The target is a Pseudomonas protein annotated as a transporter, and the sequence used here may represent a single domain of it.

Target sequence: MKPFALKGLRKTNGLLFGLLLTSFASTALAQVEVKVEDPWVRATVPSQPATGAFMRLTASEDVKLVRVSSPVAAKTELHEMTMKDGVMTMKPLPSLQLPANQPVTLDTHGYHIMLINPKEQIKEGATVPLTLTVVDDAGNETSVKVDAPVRPLASGEDDLPD

The binder is a nanobody, numbered sequentially along its chain, as is the target.

Starting nanobody sequence: QVQLVESGGGLVQAGGSLRLSCAASGFTGFINAMAWFRRAPGKEREFVAAIGGLIGGTFYTDSVKGRFTISRDHAKNTVSLQMNSLRPEDTAVYYCAALTRDYTSRESEDYWGQGTRVTVSA

Here is the predicted structure of the unmutated complex.
């Protein structure tokens, strides 16, 4: 019959106090991984009231994107763009689901991050720092830092929706 | 005073091409989207194409996908519609439209041009 190597766990009984401390710490360190691909921000003209940030996100576990922040904008929101009967609308979203191991695209035709009231013109060639906050089903938050290059003002205008 | 002026309409044979242009002037705020609509004789105005000014996306009605291309010149504040492989059913008056949104008050306004006539002969 095959022996089991699990008998070594009895050695840790004298460290019950230590196990309580390590169980909390281990959950804080081995968290959700969020892969960020092709991040970018659309350049603005002077005094433009808003622009978009775009990327492709793949989370290692089921999480929600609940917040985005950036020092370059007064306010940052998650938005969905829709087109119905020739009316283009953008509505804020409280959160965006990131199903485990499924890429979620933020682009110029659907979901995106809106950078509202930039503090200065966002110029082509700059880099915009973004901080994404995701939350799992247990309520644990993980922050993801993204450095998004700024693309020309005309970027994203060539794409056709499916 | 806000003004949208269309140009580039005319008579063309089926299979031909036209490029429409729309110049926007007199806007004090940022134009959130620009669009082309058309009205065929005896029909209601229908959406053709749109381009977003804030985040840049383009949208087309199904009957023109692959044939029409909307583009924007941000330096000149103009929008264009390149119309290729034209068909008699594309015959209409084409209207330029602009949408503004005030992000403080959350109000939106639609502005319309006078239209330019496109006639596609068989």
């Amino acid at each position: 019959m095959k022996p089991f190597a699990l008998k070594g766990l009895r050695k840790t009984n004298g460290l019950l106090f230590g196990l309580l401390l390590t169980s909390f710490a281990s959950t804080a360190l081995a968290q959700v991984e969020v892969k960020v691909e092709d991040p970018w921000v659309r350049a603005t003209v002077p005094s433009q009231p808003a622009t978009g940030a775009f990327m492709r996100l793949t989370a290692s576990e089921d999480v929600k994107l609940v917040r985005v922040s950036s020092p370059v904008a007064a306010k940052t929101e998650l938005h969905e763009m829709t087109m119905k009967d020739g009316v283009m609308t953008m509505k804020p979203l409280p959160s965006l689901q990131l199903p485990a191991n499924q890429p979620v695209t933020l682009d110029t035709h659907g979901y995106h991050i809106m950078l509202i009231n930039p503090k200065e013109q966002i110029k082509e060639g700059a880099t915009v720092p973004l901080t994404l906050t995701v939350v799992d089903d247990a309520g644990n938050e993980t922050s993801v830092k993204v450095d998004a290059p700024v693309r020309p003002l005309a970027s994203g205008e060539d794409d056709l929706p499916d | 005073q806000v003004q949208l002026v269309e140009s580039g309409g005319g008579l063309v044979q089926a299979g031909g091409s036209l490029r429409l242009s729309c110049a926007a002037s007199g806007f004090t705020g940022f134009i959130n989207a620009m669009a082309w609509f058309r009205r065929a004789p005896g029909k209601e105005r229908e959406f053709v194409a749109a381009i977003g000014g804030l985040i840049g996306g383009t949208f087309y009605t199904d009957s023109v996908k692959g044939r029409f291309t909307i583009s924007r010149d941000h330096a000149k504040n103009t929008v264009s519609l390149q119309m290729n492989s034209l068909r008699p059913e594309d015959t209409a008056v084409y209207y330029c439209a602009a949408l503004t949104r005030d992000y403080t008050s959350r109000e939106s306004e639609d502005y319309w041009g006078q239209g330019t006539r496109v006639t596609v002969s068989a």

The site centres on strands bearing target F54, H112 and a cluster of methionines (M81, M83, M88, M90 and M114). Around them lie target R42 and loops carrying P49, G86, H109 and E157. The starting nanobody meets this surface mainly through CDR2, with further contacts from CDR1 and the framework. All structures and binding outcomes described here come from computation rather than experiment.

## F to I at position 59

In the variant with F to I at position 59, predicted recognition of the target is poorer than in the starting design, which remains the running best. Binder F59, in CDR2, rests against target M81, M83, M88 and H109. The variant cannot be placed reliably, but a shorter, branched side chain probably covers these residues less well than an aromatic ring.

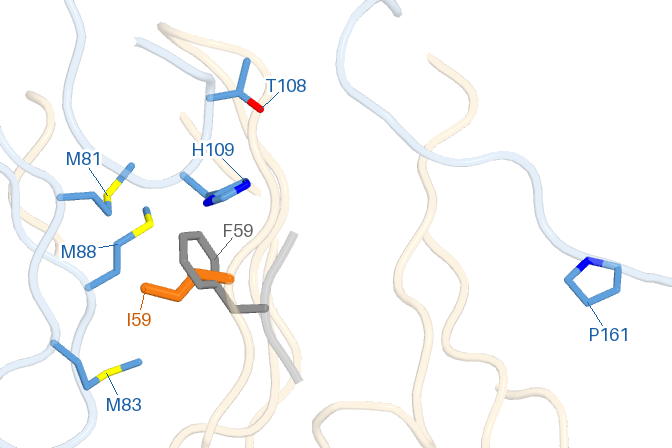
F to I at position 59 beside target M81, M83, M88 and H109, with the old side chain in gray, the new one in orange and target residues in blue. Throughout, dashed lines are the polar contacts of just the one model drawn; the text follows the consensus of the predictions, so the two can differ.

## I to Y at position 55

The variant with I to Y at position 55 is assessed next, and its modelled binding is far weaker than that of the running best. Binder I55, in CDR2, sits among target F54, M81, M90, T108, H112 and M114. No dependable pose emerges for tyrosine, whose long ring and hydroxyl may fit poorly in this largely nonpolar pocket.

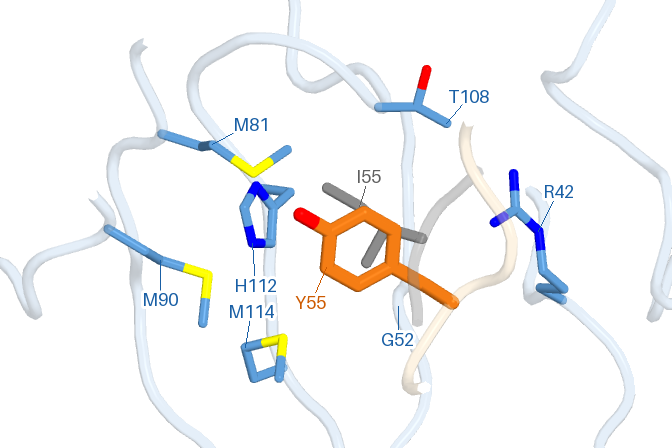
I to Y at position 55, with target M81, M90, T108, H112 and M114.

## G to N at position 52

For G to N at position 52, the model expects binding to rise sharply. The CDR2 glycine only grazes target R42, M88 and E157, whereas asparagine packs against M81 and M88, plausibly filling an empty space. Elsewhere, the backbone of binder L54 gains a hydrogen bond to target Q48, and binder Y103 reaches target H79. This variant becomes the running best.

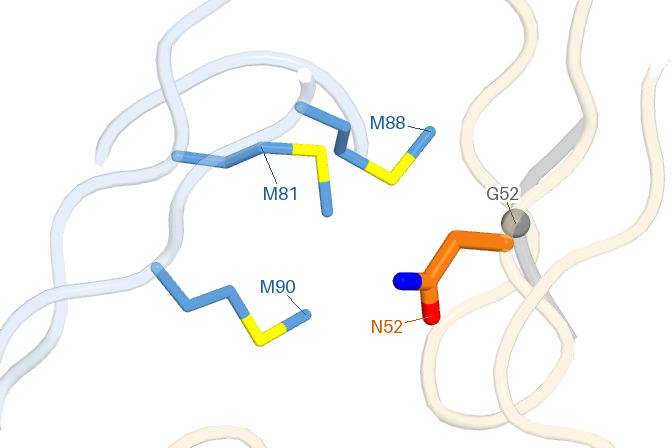
G to N at position 52, with target M81, M88 and M90.

## A to K at position 50

Here A to K at position 50 is examined, and predicted binding is enhanced. Alanine at this CDR2 position scarcely reaches target M83 and M88. Lysine lies against both and hydrogen-bonds to the backbone of target G86, as suits a long hydrocarbon stem with a polar tip. These gains appear to outweigh the lost contacts of binder I55 with target M90 and binder Y103 with target I116. The change is carried forward.

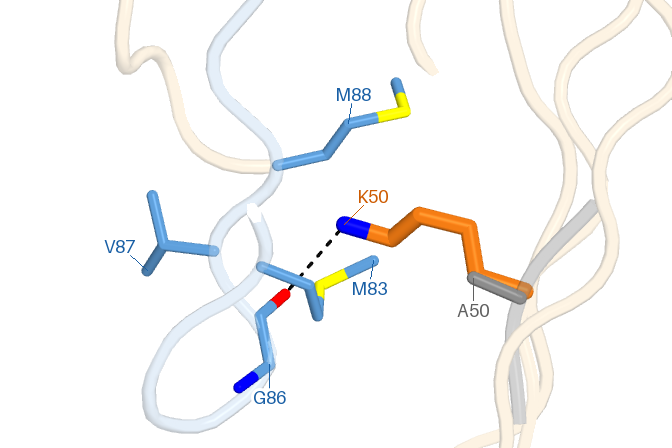
A to K at position 50, with target M83, G86, V87 and M88.

## I to V at position 51

Changing I to V at position 51 leaves the nanobody about equally potent in modelled binding. Either CDR2 residue contacts target E157, suggesting that the extra carbon of isoleucine matters little. Binder N52 and I55 both lose contact with target M81 at no evident cost. The running best keeps isoleucine.

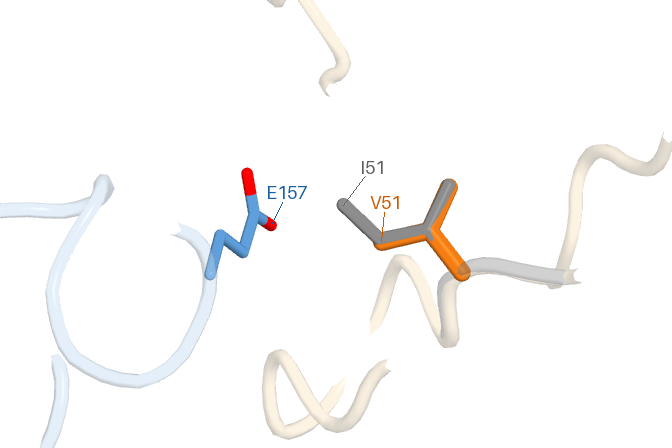
I to V at position 51, with target E157.

## K to Y at position 50

With K to Y at position 50, computed recognition of the target is about equal to that of the running best. Tyrosine retains the packing against target M88 but gives up M83 and the hydrogen bond to G86. Binder N52 loses target M88, while binder I55 regains target M90 and the binder L54 backbone bonds to target T51. Gains and losses may cancel, and lysine stays.

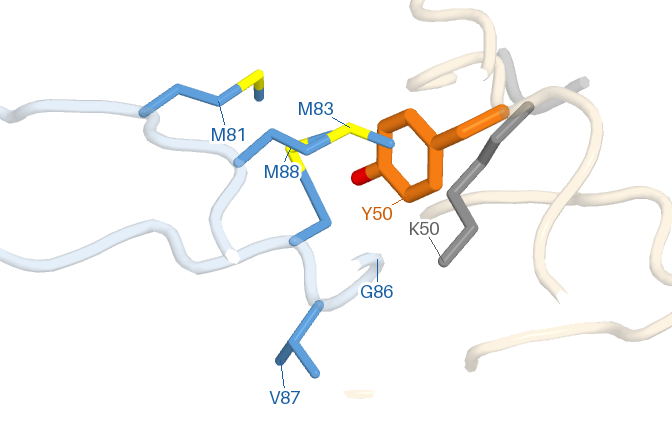
K to Y at position 50, with target M81, M83, G86 and M88.

## G to H at position 56

The variant assessed here carries G to H at position 56, and its predicted binding is much weaker than that of the running best. Binder G56 lies close to target R42, T108, G156 and E157 with only slight contact. The histidine variant has no trustworthy pose. Its ring may lack room, or CDR2 may need a backbone conformation that favors glycine.

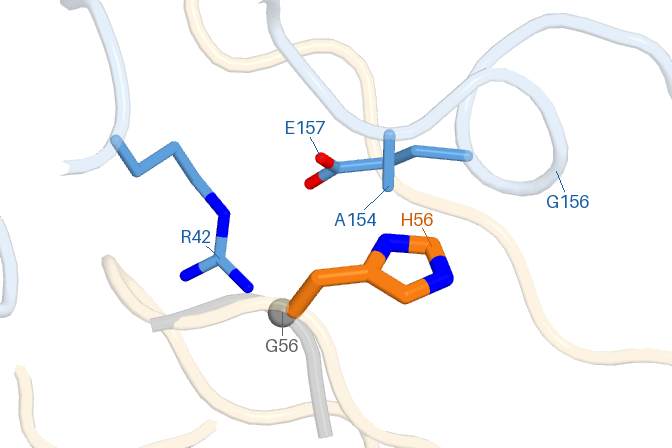
G to H at position 56, with target R42, A154, G156 and E157.

## G to Y at position 57

For G to Y at position 57, the model expects binding to fall steeply. Binder G57, also in CDR2, skims target T108, H109 and G156. The contacts of tyrosine are uncertain because the variant finds no reliable placement, but a side chain here could crowd these target loops or distort CDR2.

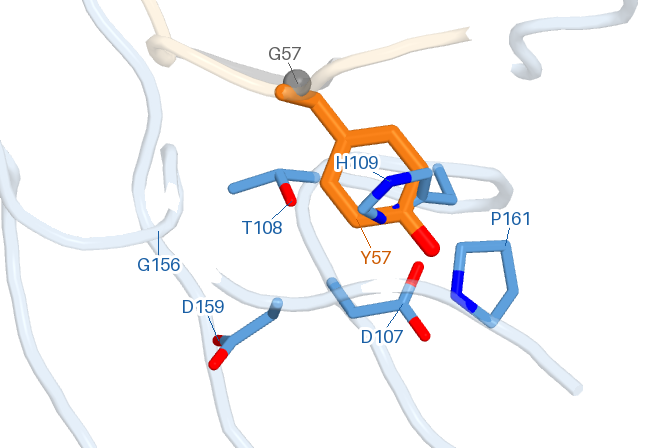
G to Y at position 57, laid onto the earlier design's pose, with target T108, H109, G156 and D159.

## I to H at position 55

Here I to H at position 55 is examined, and computed binding is greatly diminished. In the running best, the isoleucine contacts target F54, M81, T108, H112 and M114. Histidine, like tyrosine, yields no well-defined complex, which suggests that the pocket prefers an aliphatic side chain to a flat ring with polar atoms.

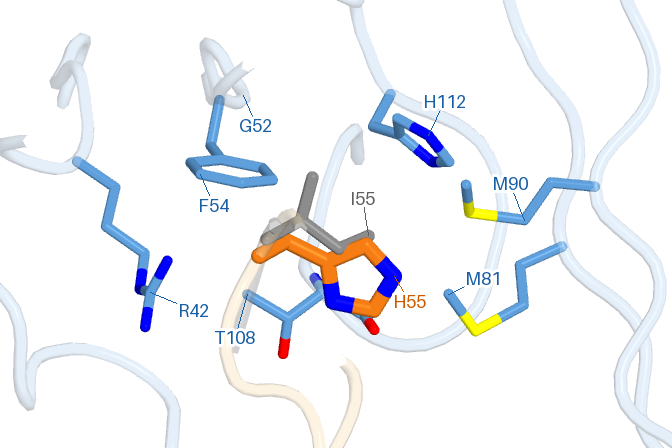
I to H at position 55, laid onto the earlier design's pose, with target F54, M81, M90, T108 and H112.

## Changes at positions 52, 53 and 54

Together, N to G at position 52, G to T at position 53 and L to I at position 54 render the nanobody far less potent in predicted binding. Glycine forfeits the asparagine's packing against target M81 and M88. Binder positions 53 and 54 keep their backbone hydrogen bonds to target R42, while the new isoleucine loses the bond to target Q48 and adds contacts with T51 and M114. Binder Y103 exchanges target M90 for target A50. Given its earlier benefit, the missing asparagine is a likely contributor, although the other changes may share the cost.

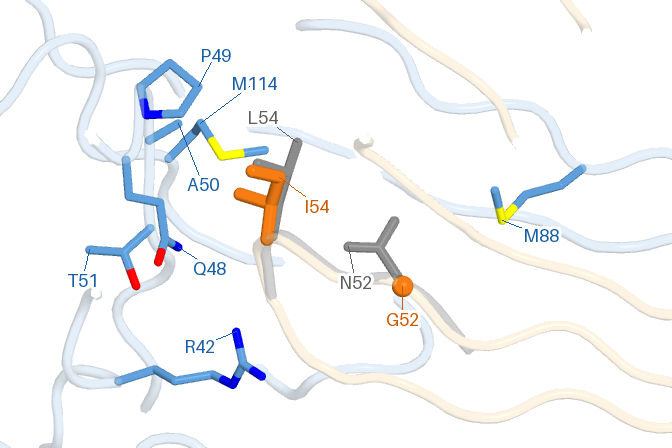
L to I at position 54 and N to G at position 52, with target R42, Q48, T51, M88 and M114.

## Changes at positions 50, 103 and 109

In the variant combining K to A at position 50, Y to F at position 103 and E to Y at position 109, predicted recognition is improved over the running best. In CDR3, binder Y103 touches target M90 and M114, whereas F103 lies along M88, T89 and M90 and forms a backbone-to-backbone hydrogen bond with M90. Binder E109 has no persistent contact, but Y109 rests on target G86 and hydrogen-bonds to its backbone, which the absence of a side chain leaves accessible.

Alanine surrenders the lysine's packing and its bond to target G86. Meanwhile, binder A33, F47 and I55 gain contacts with target M88, D85 and M90, respectively. Closer engagement of CDR3 plausibly explains the result, but no single change can be credited. All three are carried forward.

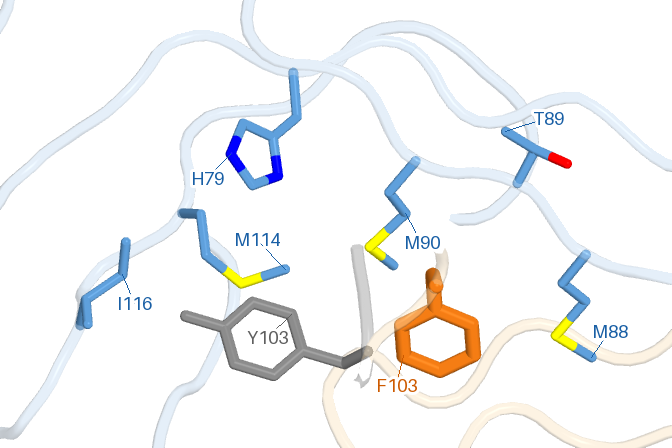
Y to F at position 103, with target M88, T89, M90 and M114.

## G to R at position 57

Next comes the variant with G to R at position 57, whose modelled binding is far weaker than that of the running best. Where glycine brushes target T108 and G156, arginine packs against M81, T108 and H109, bonds to the H109 backbone and forms a salt bridge with D162. However, binder F47 loses target D85, binder I55 loses target M90, and binder L54 loses its bond to target Q48. Accommodating the side chain seems to unsettle the wider interface.

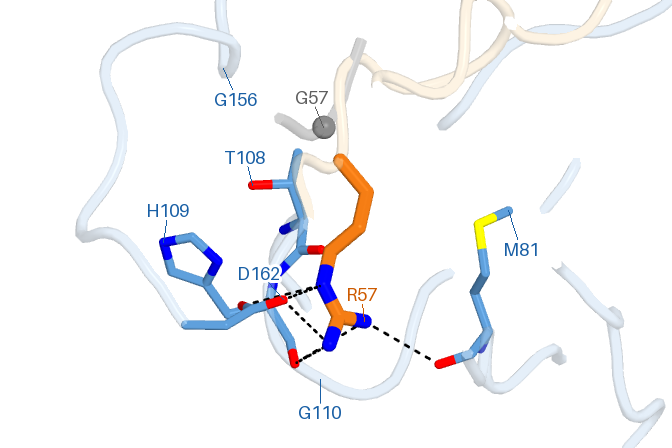
G to R at position 57, with target M81, T108, H109 and D162.

## L to F at position 54

For L to F at position 54, the model expects binding to hold. Both residues contact target P49 and A50 and bond to R42 through their backbone. Phenylalanine also reaches target M114 and trades the hydrogen bond with Q48 for one with T51, while binder Y109 loses its packing against target G86. The larger ring appears to fit without net benefit, and leucine is retained.

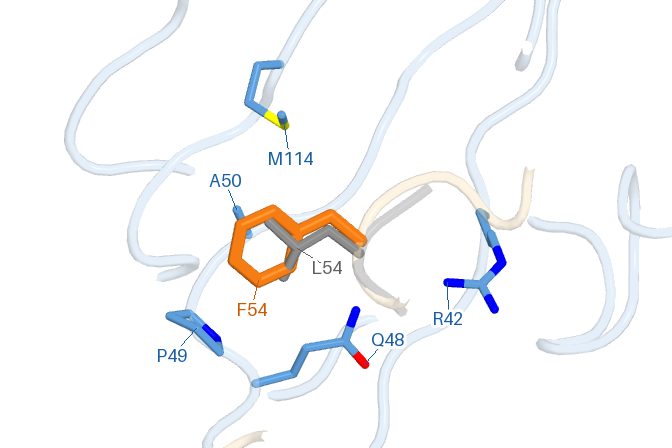
L to F at position 54, with target R42, Q48, P49, A50 and M114.

## Changes at positions 54, 55 and 109

Here L to I at position 54, I to V at position 55 and Y to F at position 109 are examined together, and predicted binding is diminished. Binder I54 again adds target T51 and M114 but loses the bond to Q48. The shorter valine keeps target F54, M81 and H112 while losing M90, T108 and M114. Lacking a hydroxyl, binder F109 loses the bond to target G86 and hardly touches it, although binder F37 now does. An underfilled pocket and lost hydrogen bonds may both contribute.

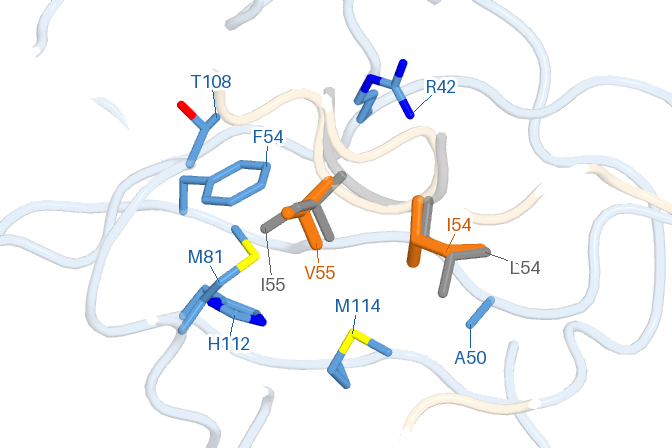
I to V at position 55 and L to I at position 54, with target R42, F54, M81, H112 and M114.

## N to L at position 52

Changing N to L at position 52 makes the nanobody less potent in computed binding. Leucine meets target M81 and M88 as asparagine does, so these contacts do not explain the decline. Its bulk may displace neighbours, since binder I55, F59 and F103 lose target M90, M88 and T89, respectively.

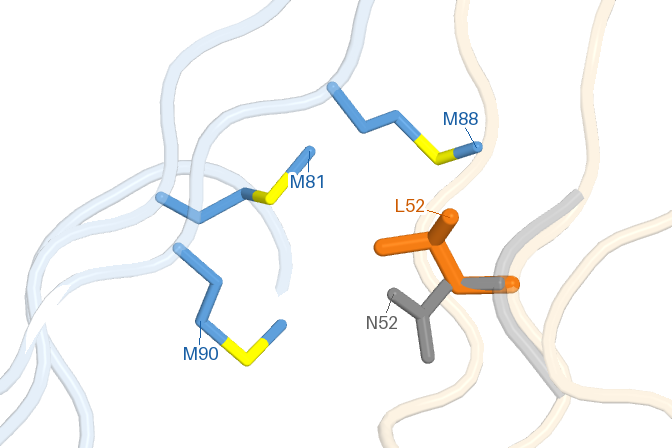
N to L at position 52, with target M81, M88 and M90.

## T to K at position 58

In the variant with T to K at position 58, expected recognition matches that of the running best. Both CDR2 residues bond through their backbone to target H109, pack against target E157 and hydrogen-bond to its backbone. Lysine forms no salt bridge despite the acidic loop nearby, and threonine is kept.

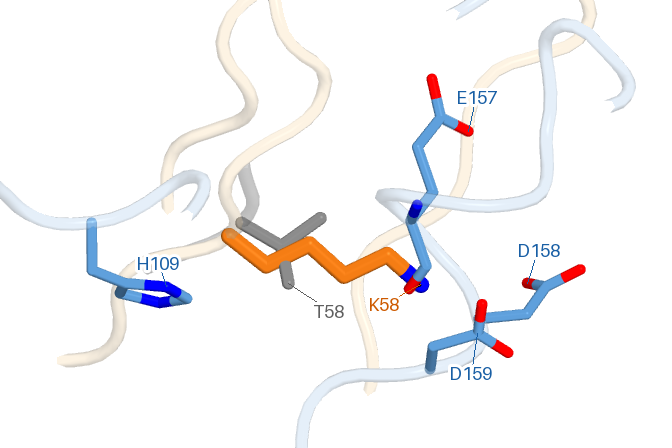
T to K at position 58, with target H109, E157, D158 and D159.

## Changes at positions 55, 105 and 108

This variant combines I to D at position 55, S to Q at position 105 and S to I at position 108, and its predicted binding is weaker than that of the running best. Of the isoleucine's partners, aspartate keeps only target F54 and T108. The two CDR3 positions make marginal contact before and after, near target T89 or V87. Binder F103 loses its backbone bond with target M90, and binder Y109 its packing against target G86. A charge in the nonpolar pocket is a plausible cause, though it is not tested alone.

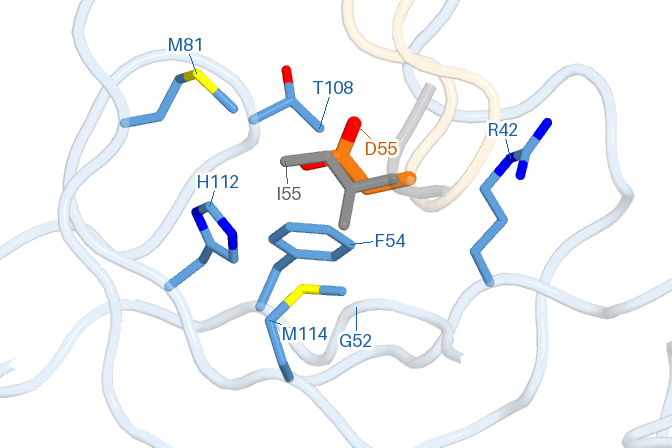
I to D at position 55, with target F54, M81, T108, H112 and M114.

## G to K at position 57

For G to K at position 57, the model expects binding to fall substantially. Unlike glycine, lysine packs against target M81, T108 and H109 and bonds to the H109 backbone. Yet binder T58 and F59 lose their own contacts with target H109, and binder L54 its bond to target Q48. As with tyrosine and arginine, a large side chain seems incompatible with the seating of CDR2.

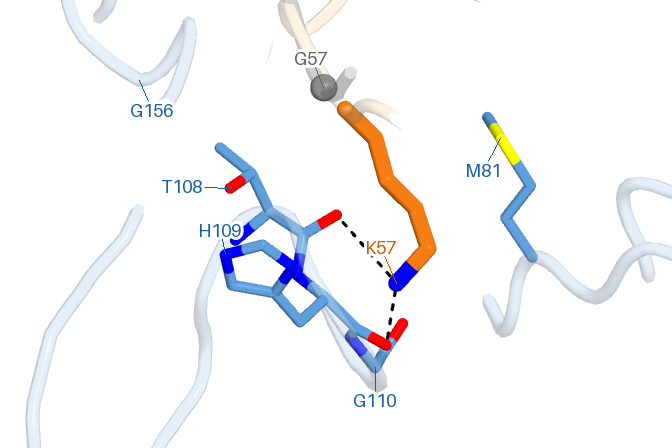
G to K at position 57, with target M81, T108, H109 and G156.

## The overall best design

The best design is the variant made by changing positions 50, 103 and 109, and it is predicted to bind far better than the start. Because position 50 returns to alanine, its net changes are G to N at position 52, Y to F at position 103 and E to Y at position 109. Its interface is modelled with confidence.

Final nanobody sequence: QVQLVESGGGLVQAGGSLRLSCAASGFTGFINAMAWFRRAPGKEREFVAAINGLIGGTFYTDSVKGRFTISRDHAKNTVSLQMNSLRPEDTAVYYCAALTRDFTSRESYDYWGQGTRVTVSA

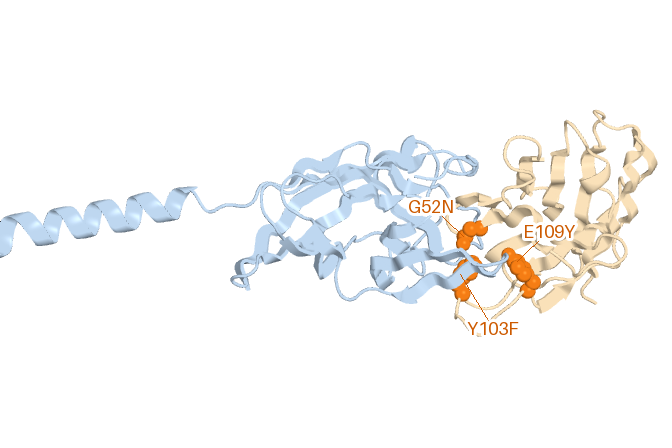
The whole final complex, with the target in pale blue, the binder in pale orange and side chains that differ from the start as orange spheres.

The predictions favor a binder that covers the target's methionine-rich strands with closely fitting side chains. In CDR2, this means isoleucine at position 55, phenylalanine at 59 and a compact asparagine at 52, with the backbone of 53 and 54 bonded to target R42. In CDR3, they favor phenylalanine at 103 beside target M90 and tyrosine at 109 bonded to target G86, although the evidence for both comes from combined changes. Binder positions 51, 54 and 58 tolerate the single substitutions tried, and lysine or tyrosine at 50 serves about equally before CDR3 is altered.

The predictions disfavor polar rings, and probably charge, at binder position 55, as well as leucine at 52, isoleucine at 59 and large side chains in place of the glycines at 56 and 57. On this target, added contacts appear to be a poor exchange for disturbing the fit of CDR2.